The starting design is a 70-residue minibinder that lies with its second and third helices across the strands of a DUF3870 domain-containing protein from Peribacillus.

Target: MDDAKTILVTGYAKVPKALPMLDIHKRVGIVLEINEVTHIIENADVTFIAKLPWDFFKKLMIGYDLSQGVNPLIKTIRQYHESPSRQVIIMALQAVEQRYGDFLKQ

Starting design: SIFPGYTREEFIAYGLDEFRRIGVSERNIKQLRLQVEEIADDVEAGEIEDKELELLSFIATVRAIHEASQ

Predicted starting complex, target first:
């Protein structure tokens, strides 16, 4: 058990104003708990939701090896459902990847 | 609003103090500060209408993950 080596990393994205079916507040934020030695996502949560399939998102994220980048996750999310919230979640995930990359370079 | 008249630094300090109350490590708080700063910047830019909701939602999400890992 390597519980001393996890870090919390976040990423937020703005919902485009042209998508009124999404909530007006209109940032989607992802928070990941990542083992920085193995790069495995150990837990994941999302702020503000018009409801994602919550179980789907957590099952997709937890256990994922972030050293592979986020493109495989994005591919799976794109297959899930054509919806406006999908794109915002993808953008938030890309922000998390950038922040984790920045954390590793410090 | 619970933040009337708060400066940017007071807003950020409130968020970080909440993480400390939750028991988040200082190492993790350093990372979470980046997001609190981004929220604060968006508030100053007029891009966030309800800074209280944004910050409290972020704090609640961090609390959920922190408590799950205890």
């Amino acid at each position: 058990m390597d519980d001393a080596k996890t870090i919390l990393v976040t990423g937020y994205a703005k919902v485009p104003k042209a998508l009124p079916m999404l909530d007006i507040h209109k940032r989607v934020g992802i928070v990941l708990e990542i083992n920085e030695v193995t790069h495995i996502i150990e837990n994941a949560d999302v702020t503000f939701i018009a409801k994602l399939p919550w179980d789907f998102f957590k099952k997709l994220m937890i256990g994922y090896d972030l050293s592979q980048g986020v493109n495989p996750l994005i591919k799976t999310i794109r297959q899930y459902h054509e919806s406006p919230s999908r794109q915002v979640i993808i953008m938030a995930l890309q922000a998390v990847e950038q922040r984790y990359g920045d954390f590793l370079k410090q | 609003s619970i933040f009337p008249g708060y400066t940017r630094e007071e807003f950020i300090a409130y968020g970080l103090d909440e993480f400390r109350r939750i028991g988040v490590s200082e190492r993790n708080i350093k990372q979470l500060r980046l997001q609190v700063e981004e929220i604060a910047d968006d508030v100053e830019a007029g891009e966030i209408e309800d800074k209280e909701l944004e910050l409290l939602s972020f704090i609640a999400t961090v609390r959920a993950i922190h408590e799950a890992s205890q």

On helix 2, binder N28, L32 and Q35 follow the target strand from I7 to Y12, while binder E38 and D42 form salt bridges with target R99 and R27. On helix 3, binder F58, T61 and I65 gather around target V31. Every structure and effect on binding described here comes from computation, not experiment.

Q: What does E47->F/E54->Y/V62->I do to the starting design?

A: It is predicted to improve binding and becomes the working design. Binder Y54 rests against target R27 and F48, which the glutamate only grazed, and binder I62 reaches target V31. Binder F47 trades salt bridges with target K14 and R27 for packing on that arginine. Added nonpolar contact probably helps, though no single change can be credited.

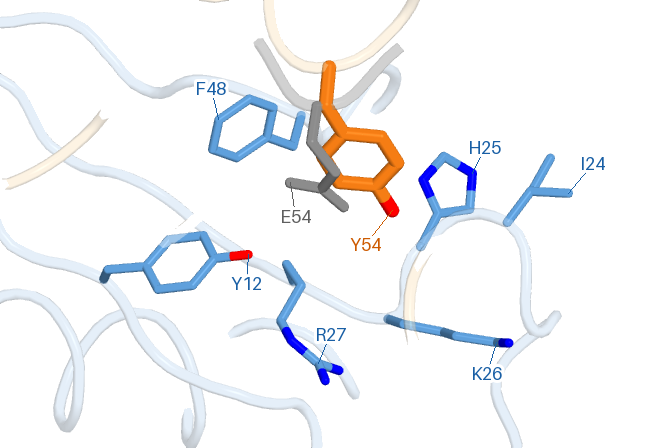
E54->Y near target R27 and F48, with the old side chain gray, the new one orange and target residues blue. Each close-up shows one of several predicted models, with close polar atoms joined by dashes; the text goes by what most predictions agree on, which may be fewer bonds.

Q: How does N28->Q/Q35->E/F47->E/S69->R compare?

A: This mutant is expected to be a much weaker binder and is dropped. Binder E35, E47 and R69 all gain salt bridges, but the hydrogen bond from binder position 28 moves from the backbone of target L8 to that of T6. That shift may cost more than exposed charge pairs repay.

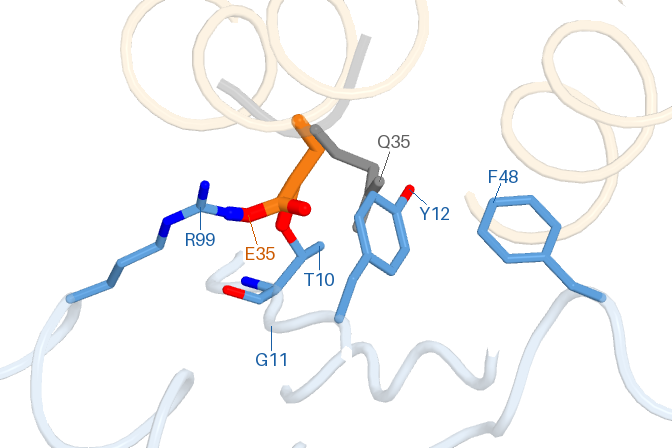
Q35->E beside target T10, Y12 and R99.

Q: What follows from R27->M/E38->M/I39->M/D42->E?

A: By the model, the mutant is far less likely to bind, so the working design stands. Binder M27 and M38 cannot keep the salt bridges to target E36 and R99, and binder M39 leaves target F48. Binder E42 preserves the aspartate's contacts, making the methionines the likelier cause.

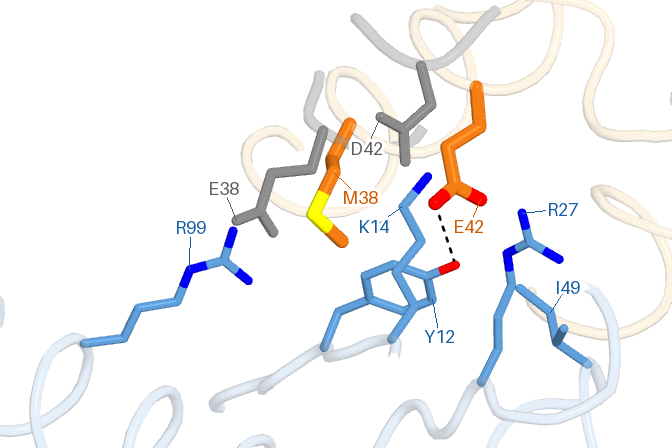
D42->E and E38->M with target Y12, R27 and R99.

Q: What about F58->P alone?

A: It is predicted to impair binding severely and is discarded. Binder F58 lies against target T10, V31 and F48, whereas the mutant cannot be placed reliably. Proline removes the aromatic ring and lacks a backbone NH, so it may disrupt both the packing and helix 3.

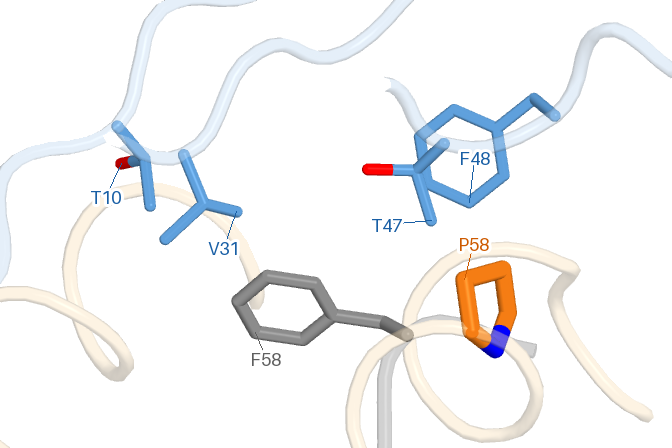
F58->P laid onto the earlier design's pose, near target T10, V31 and F48.

Q: How does D42->M fare?

A: A much weaker binder is expected, and the aspartate stays. Binder D42 hydrogen-bonds to target Y12 and pairs with target R27, while methionine only brushes target Y12 and A13. Binder I39 and F58 also lose target F48, suggesting that this polar anchor helps seat the neighbouring side chains.

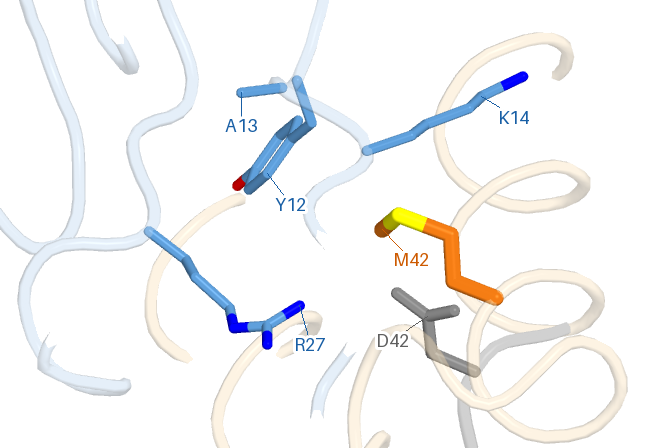
D42->M among target Y12, A13 and R27.

Q: What is the effect of R27->Y/Q35->H/F58->Q?

A: The model makes this mutant far less likely to bind, and it is set aside. Binder Q58 hydrogen-bonds to target T47 but gives up the ring's packing on target T10, V31 and F48. Binder Y27 swaps a salt bridge with target E36 for a hydrogen bond and wider packing, and binder H35 keeps the glutamine's partners. Losing the phenylalanine is a plausible cause, though not an isolated one.

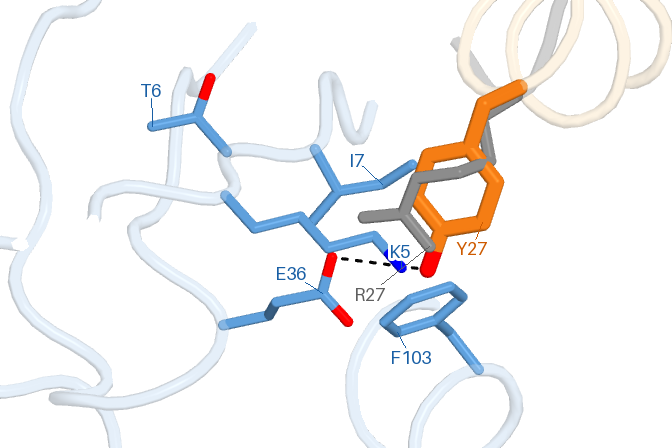
R27->Y with target K5, I7, E36 and F103.

Q: What happens with R27->K/N28->I/I65->L/S69->L?

A: Binding is predicted to be greatly impaired, and none of the changes is kept. No dependable placement emerges, so contacts cannot explain the result. Chemically, isoleucine cannot supply the side-chain hydrogen bond that binder N28 makes to the backbone of target L8.

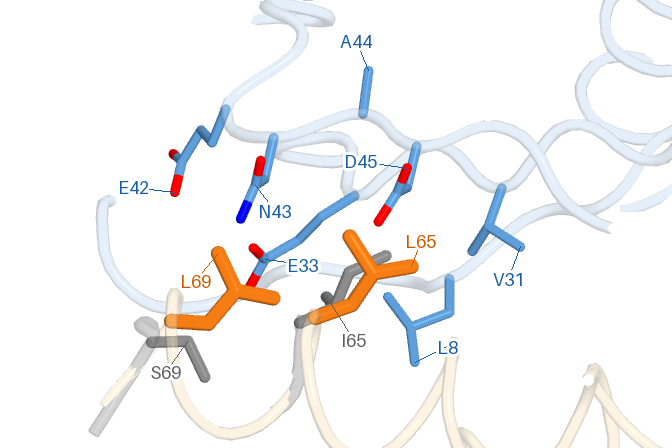
I65->L and S69->L laid onto the earlier design's pose, near target V31 and E33.

Q: What does S57->K do by itself?

A: It is expected to give a stronger binder and joins the working design. Binder S57 has no lasting contact, whereas lysine reaches target F48, probably using its long hydrocarbon stem. The binder's loop also engages, with I48 against target K26 and the E49 backbone hydrogen-bonded to target D23, despite their like charges.

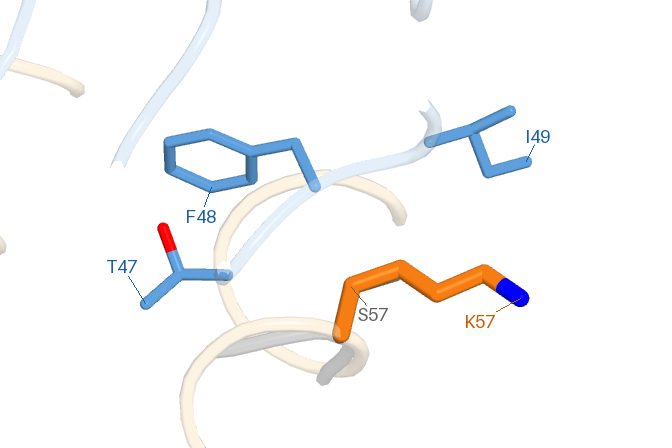
S57->K beside target T47, F48 and I49.

Q: How does N28->Y/F47->Q/I65->A turn out?

A: It is much less likely to bind, by the model, and is dropped. Binder Y28 hydrogen-bonds to target T6 instead of the L8 backbone, echoing the earlier glutamine, and binder A65 is too short to reach target V31. New hydrogen bonds from binder Q47 to target K14 and R27 apparently do not compensate.

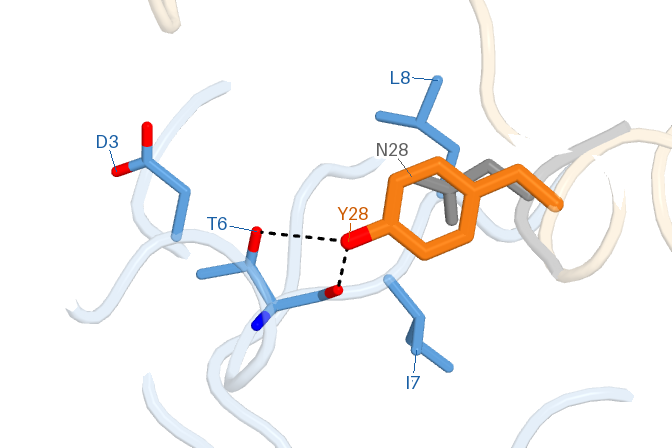
N28->Y along target T6, I7 and L8.

Q: And E38->W/E49->H/L53->W?

A: These changes are predicted to impair binding and are left behind. Binder W38 still touches target Y12 but forfeits the salt bridge with target R99. Binder H49 lets go of target D23, and binder position 53 shifts from target I24 to F48. The added bulk seems a poor exchange for the charge pair and loop contacts.

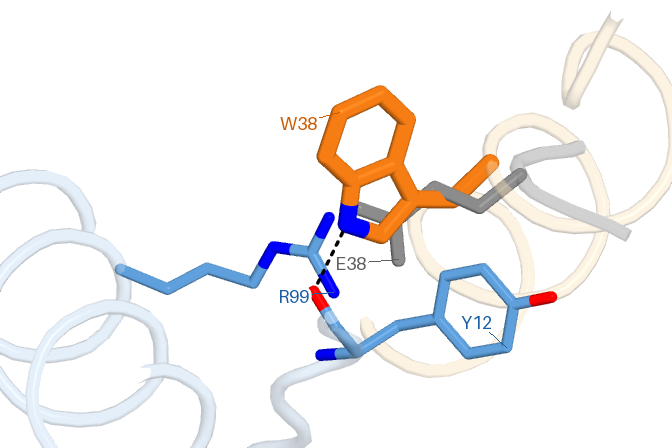
E38->W with target Y12 and R99.

Q: What comes of E49->K/Y54->E/T61->V?

A: The mutant is expected to be a weaker binder and is not adopted. Binder E54 gains a salt bridge with target R27 as binder D42 loses its own, and the tyrosine's hydrogen bonds to the target backbone vanish. Binder K49 does not pair with target D23 despite its opposite charge, while binder V61 packs much as threonine does.

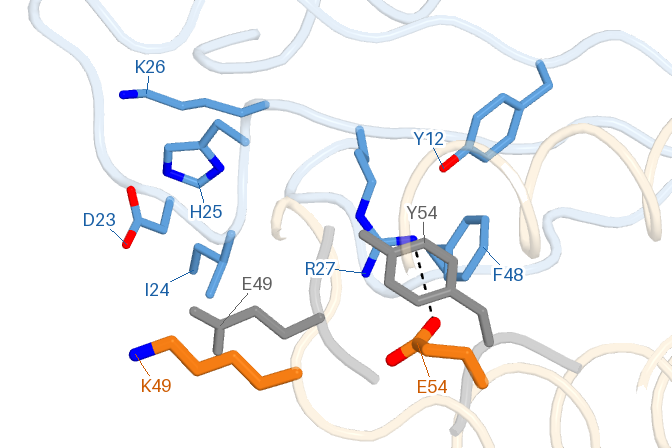
Y54->E and E49->K near target D23, R27 and F48.

Q: What does Y54->I show on its own?

A: The model rates it less likely to bind, so tyrosine remains. Binder Y54 hydrogen-bonds to the backbone of target D23 and R27 and lies along that loop, whereas isoleucine holds only target F48. This site appears to reward tyrosine's reach and hydroxyl over simple hydrophobicity.

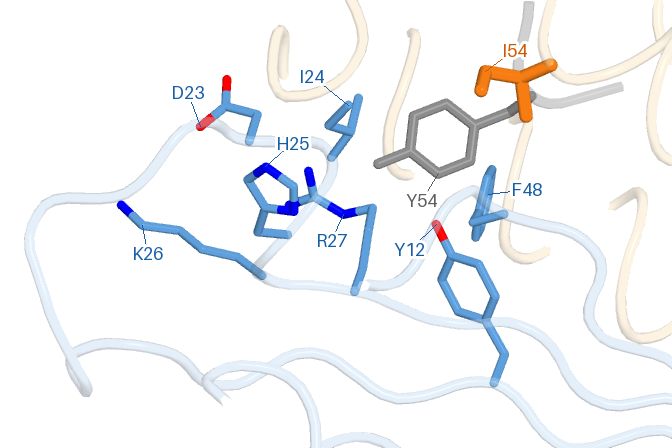
Y54->I with target D23, I24, R27 and F48.

Q: How does Q31->K/Q35->G/E49->Y perform?

A: It is predicted to impair binding heavily and is rejected. Binder G35 surrenders nearly all of the glutamine's packing on target T10, Y12 and F48, and glycine may also loosen helix 2. Binder position 31 moves from target I7 to F103, and binder Y49 loses target D23, so the cost may be shared.

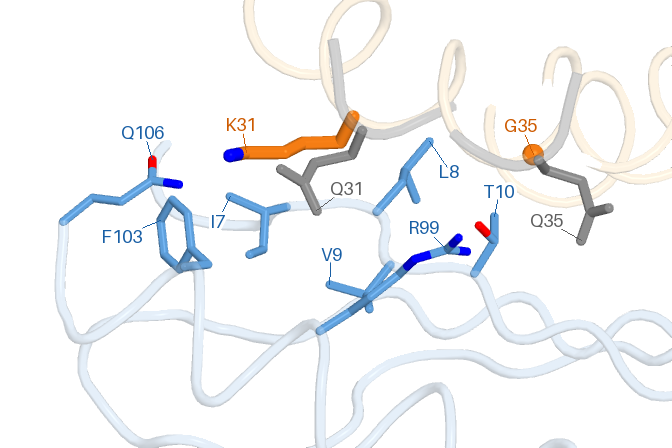
Q31->K and Q35->G near target I7, T10 and F103.

Q: What results from E38->L/I39->V/D42->Y/I48->D?

A: A far weaker binder is expected, leaving the working design unchanged. Binder L38 and Y42 still meet target Y12, but neither can form the salt bridges to target R99 and R27. Binder V39 and D48 lose target F48 and K26, respectively. The result fits a preference for acids opposite these arginines.

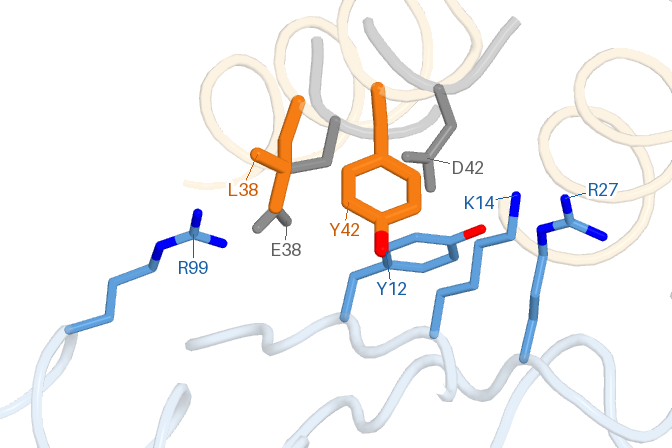
D42->Y and E38->L with target Y12, K14, R27 and R99.

Q: What about the single change L32->F?

A: By the model, binding becomes much less likely, and leucine is retained. Binder F32 keeps target L8 and adds T10, while binder N28 loses target I7 and binder I48 loses target K26. These modest shifts do not explain so large an effect, although the bigger ring may disturb how the helices sit.

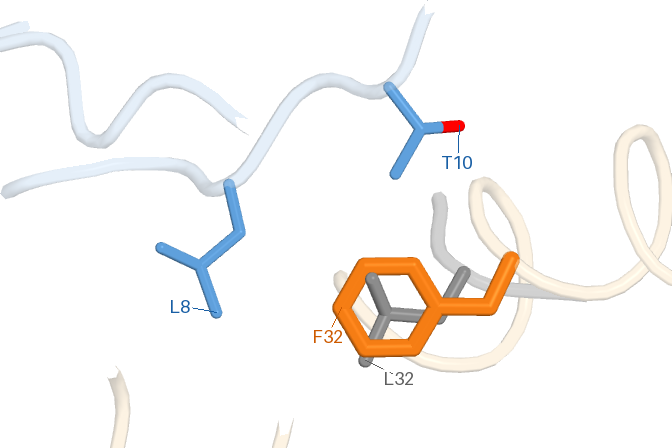
L32->F beside target L8 and T10.

Q: How does V24->L/Q31->M/Q35->M/F47->E compare?

A: It is predicted to improve binding and becomes the working design. Binder M31 extends from target I7 to V9 and F103, and binder M35 adds target G29 to the glutamine's partners. Flexible, nonpolar methionines plausibly mould to this strand surface. Binder E47 restores the salt bridges to target K14 and R27, while binder L24 only skims target L8. Their separate contributions are unknown.

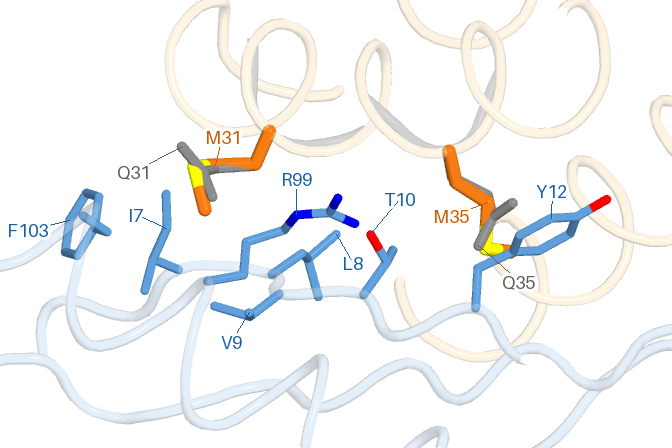
Q35->M and Q31->M over target I7, V9, T10, Y12 and F103.

Q: What does N28->G/L32->H/F58->Y do?

A: It is expected to be a much weaker binder and is not kept. Binder G28 loses its hold on target L8, although binder H32 takes over the hydrogen bond to that backbone. Binder Y58 keeps its packing and adds a hydrogen bond to target T10. A glycine in the helix and polar groups at formerly nonpolar sites may outweigh those bonds.

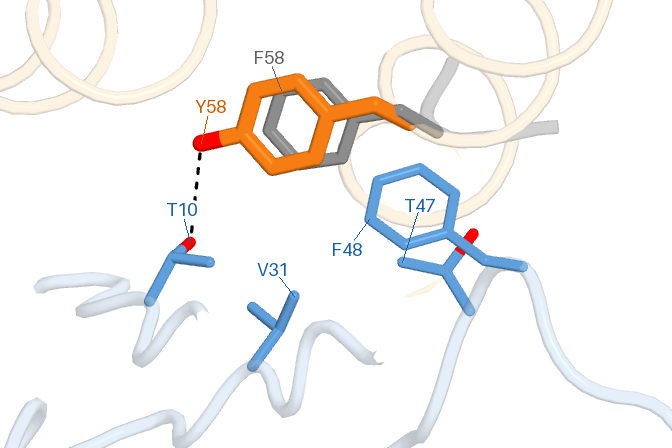
F58->Y among target T10, V31, T47 and F48.

The best design overall comes from the V24->L/Q31->M/Q35->M/F47->E mutant and is expected to be a far stronger binder than the start. It carries V24->L/Q31->M/Q35->M/E54->Y/S57->K/V62->I, with binder position 47 back at its original glutamate.

Final design: SIFPGYTREEFIAYGLDEFRRIGLSERNIKMLRLMVEEIADDVEAGEIEDKELYLLKFIATIRAIHEASQ

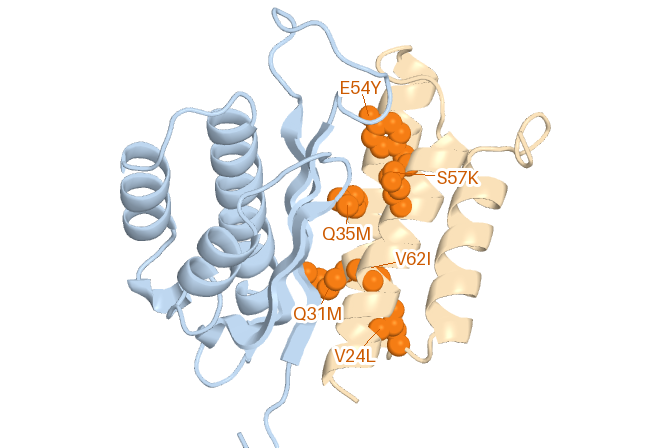
The whole final complex, with the target pale blue, the binder pale orange and side chains that differ from the start as orange spheres.

The predictions favor a nonpolar centre with well-placed polar anchors. On binder helix 2, that means N28 bonding to the backbone of target L8, leucine at 32, and acids at 38 and 42 facing target R99 and R27. Methionines at binder 31 and 35, glutamate at 47 and isoleucine at 62 also fit, though their support comes only from combined changes. On helix 3, the model prefers binder Y54 along the target loop from D23 to R27, binder K57 and F58 against target F48, and binder I65 on target V31.

Single changes argue against phenylalanine at binder position 32, methionine at 42, isoleucine at 54 and proline at 58. Combined changes also caution against glycine in helix 2, replacing binder N28, and detaching the binder's loop from target D23 and K26. Extra salt bridges or hydrogen bonds are no assurance of better predicted binding when they come at the expense of these contacts.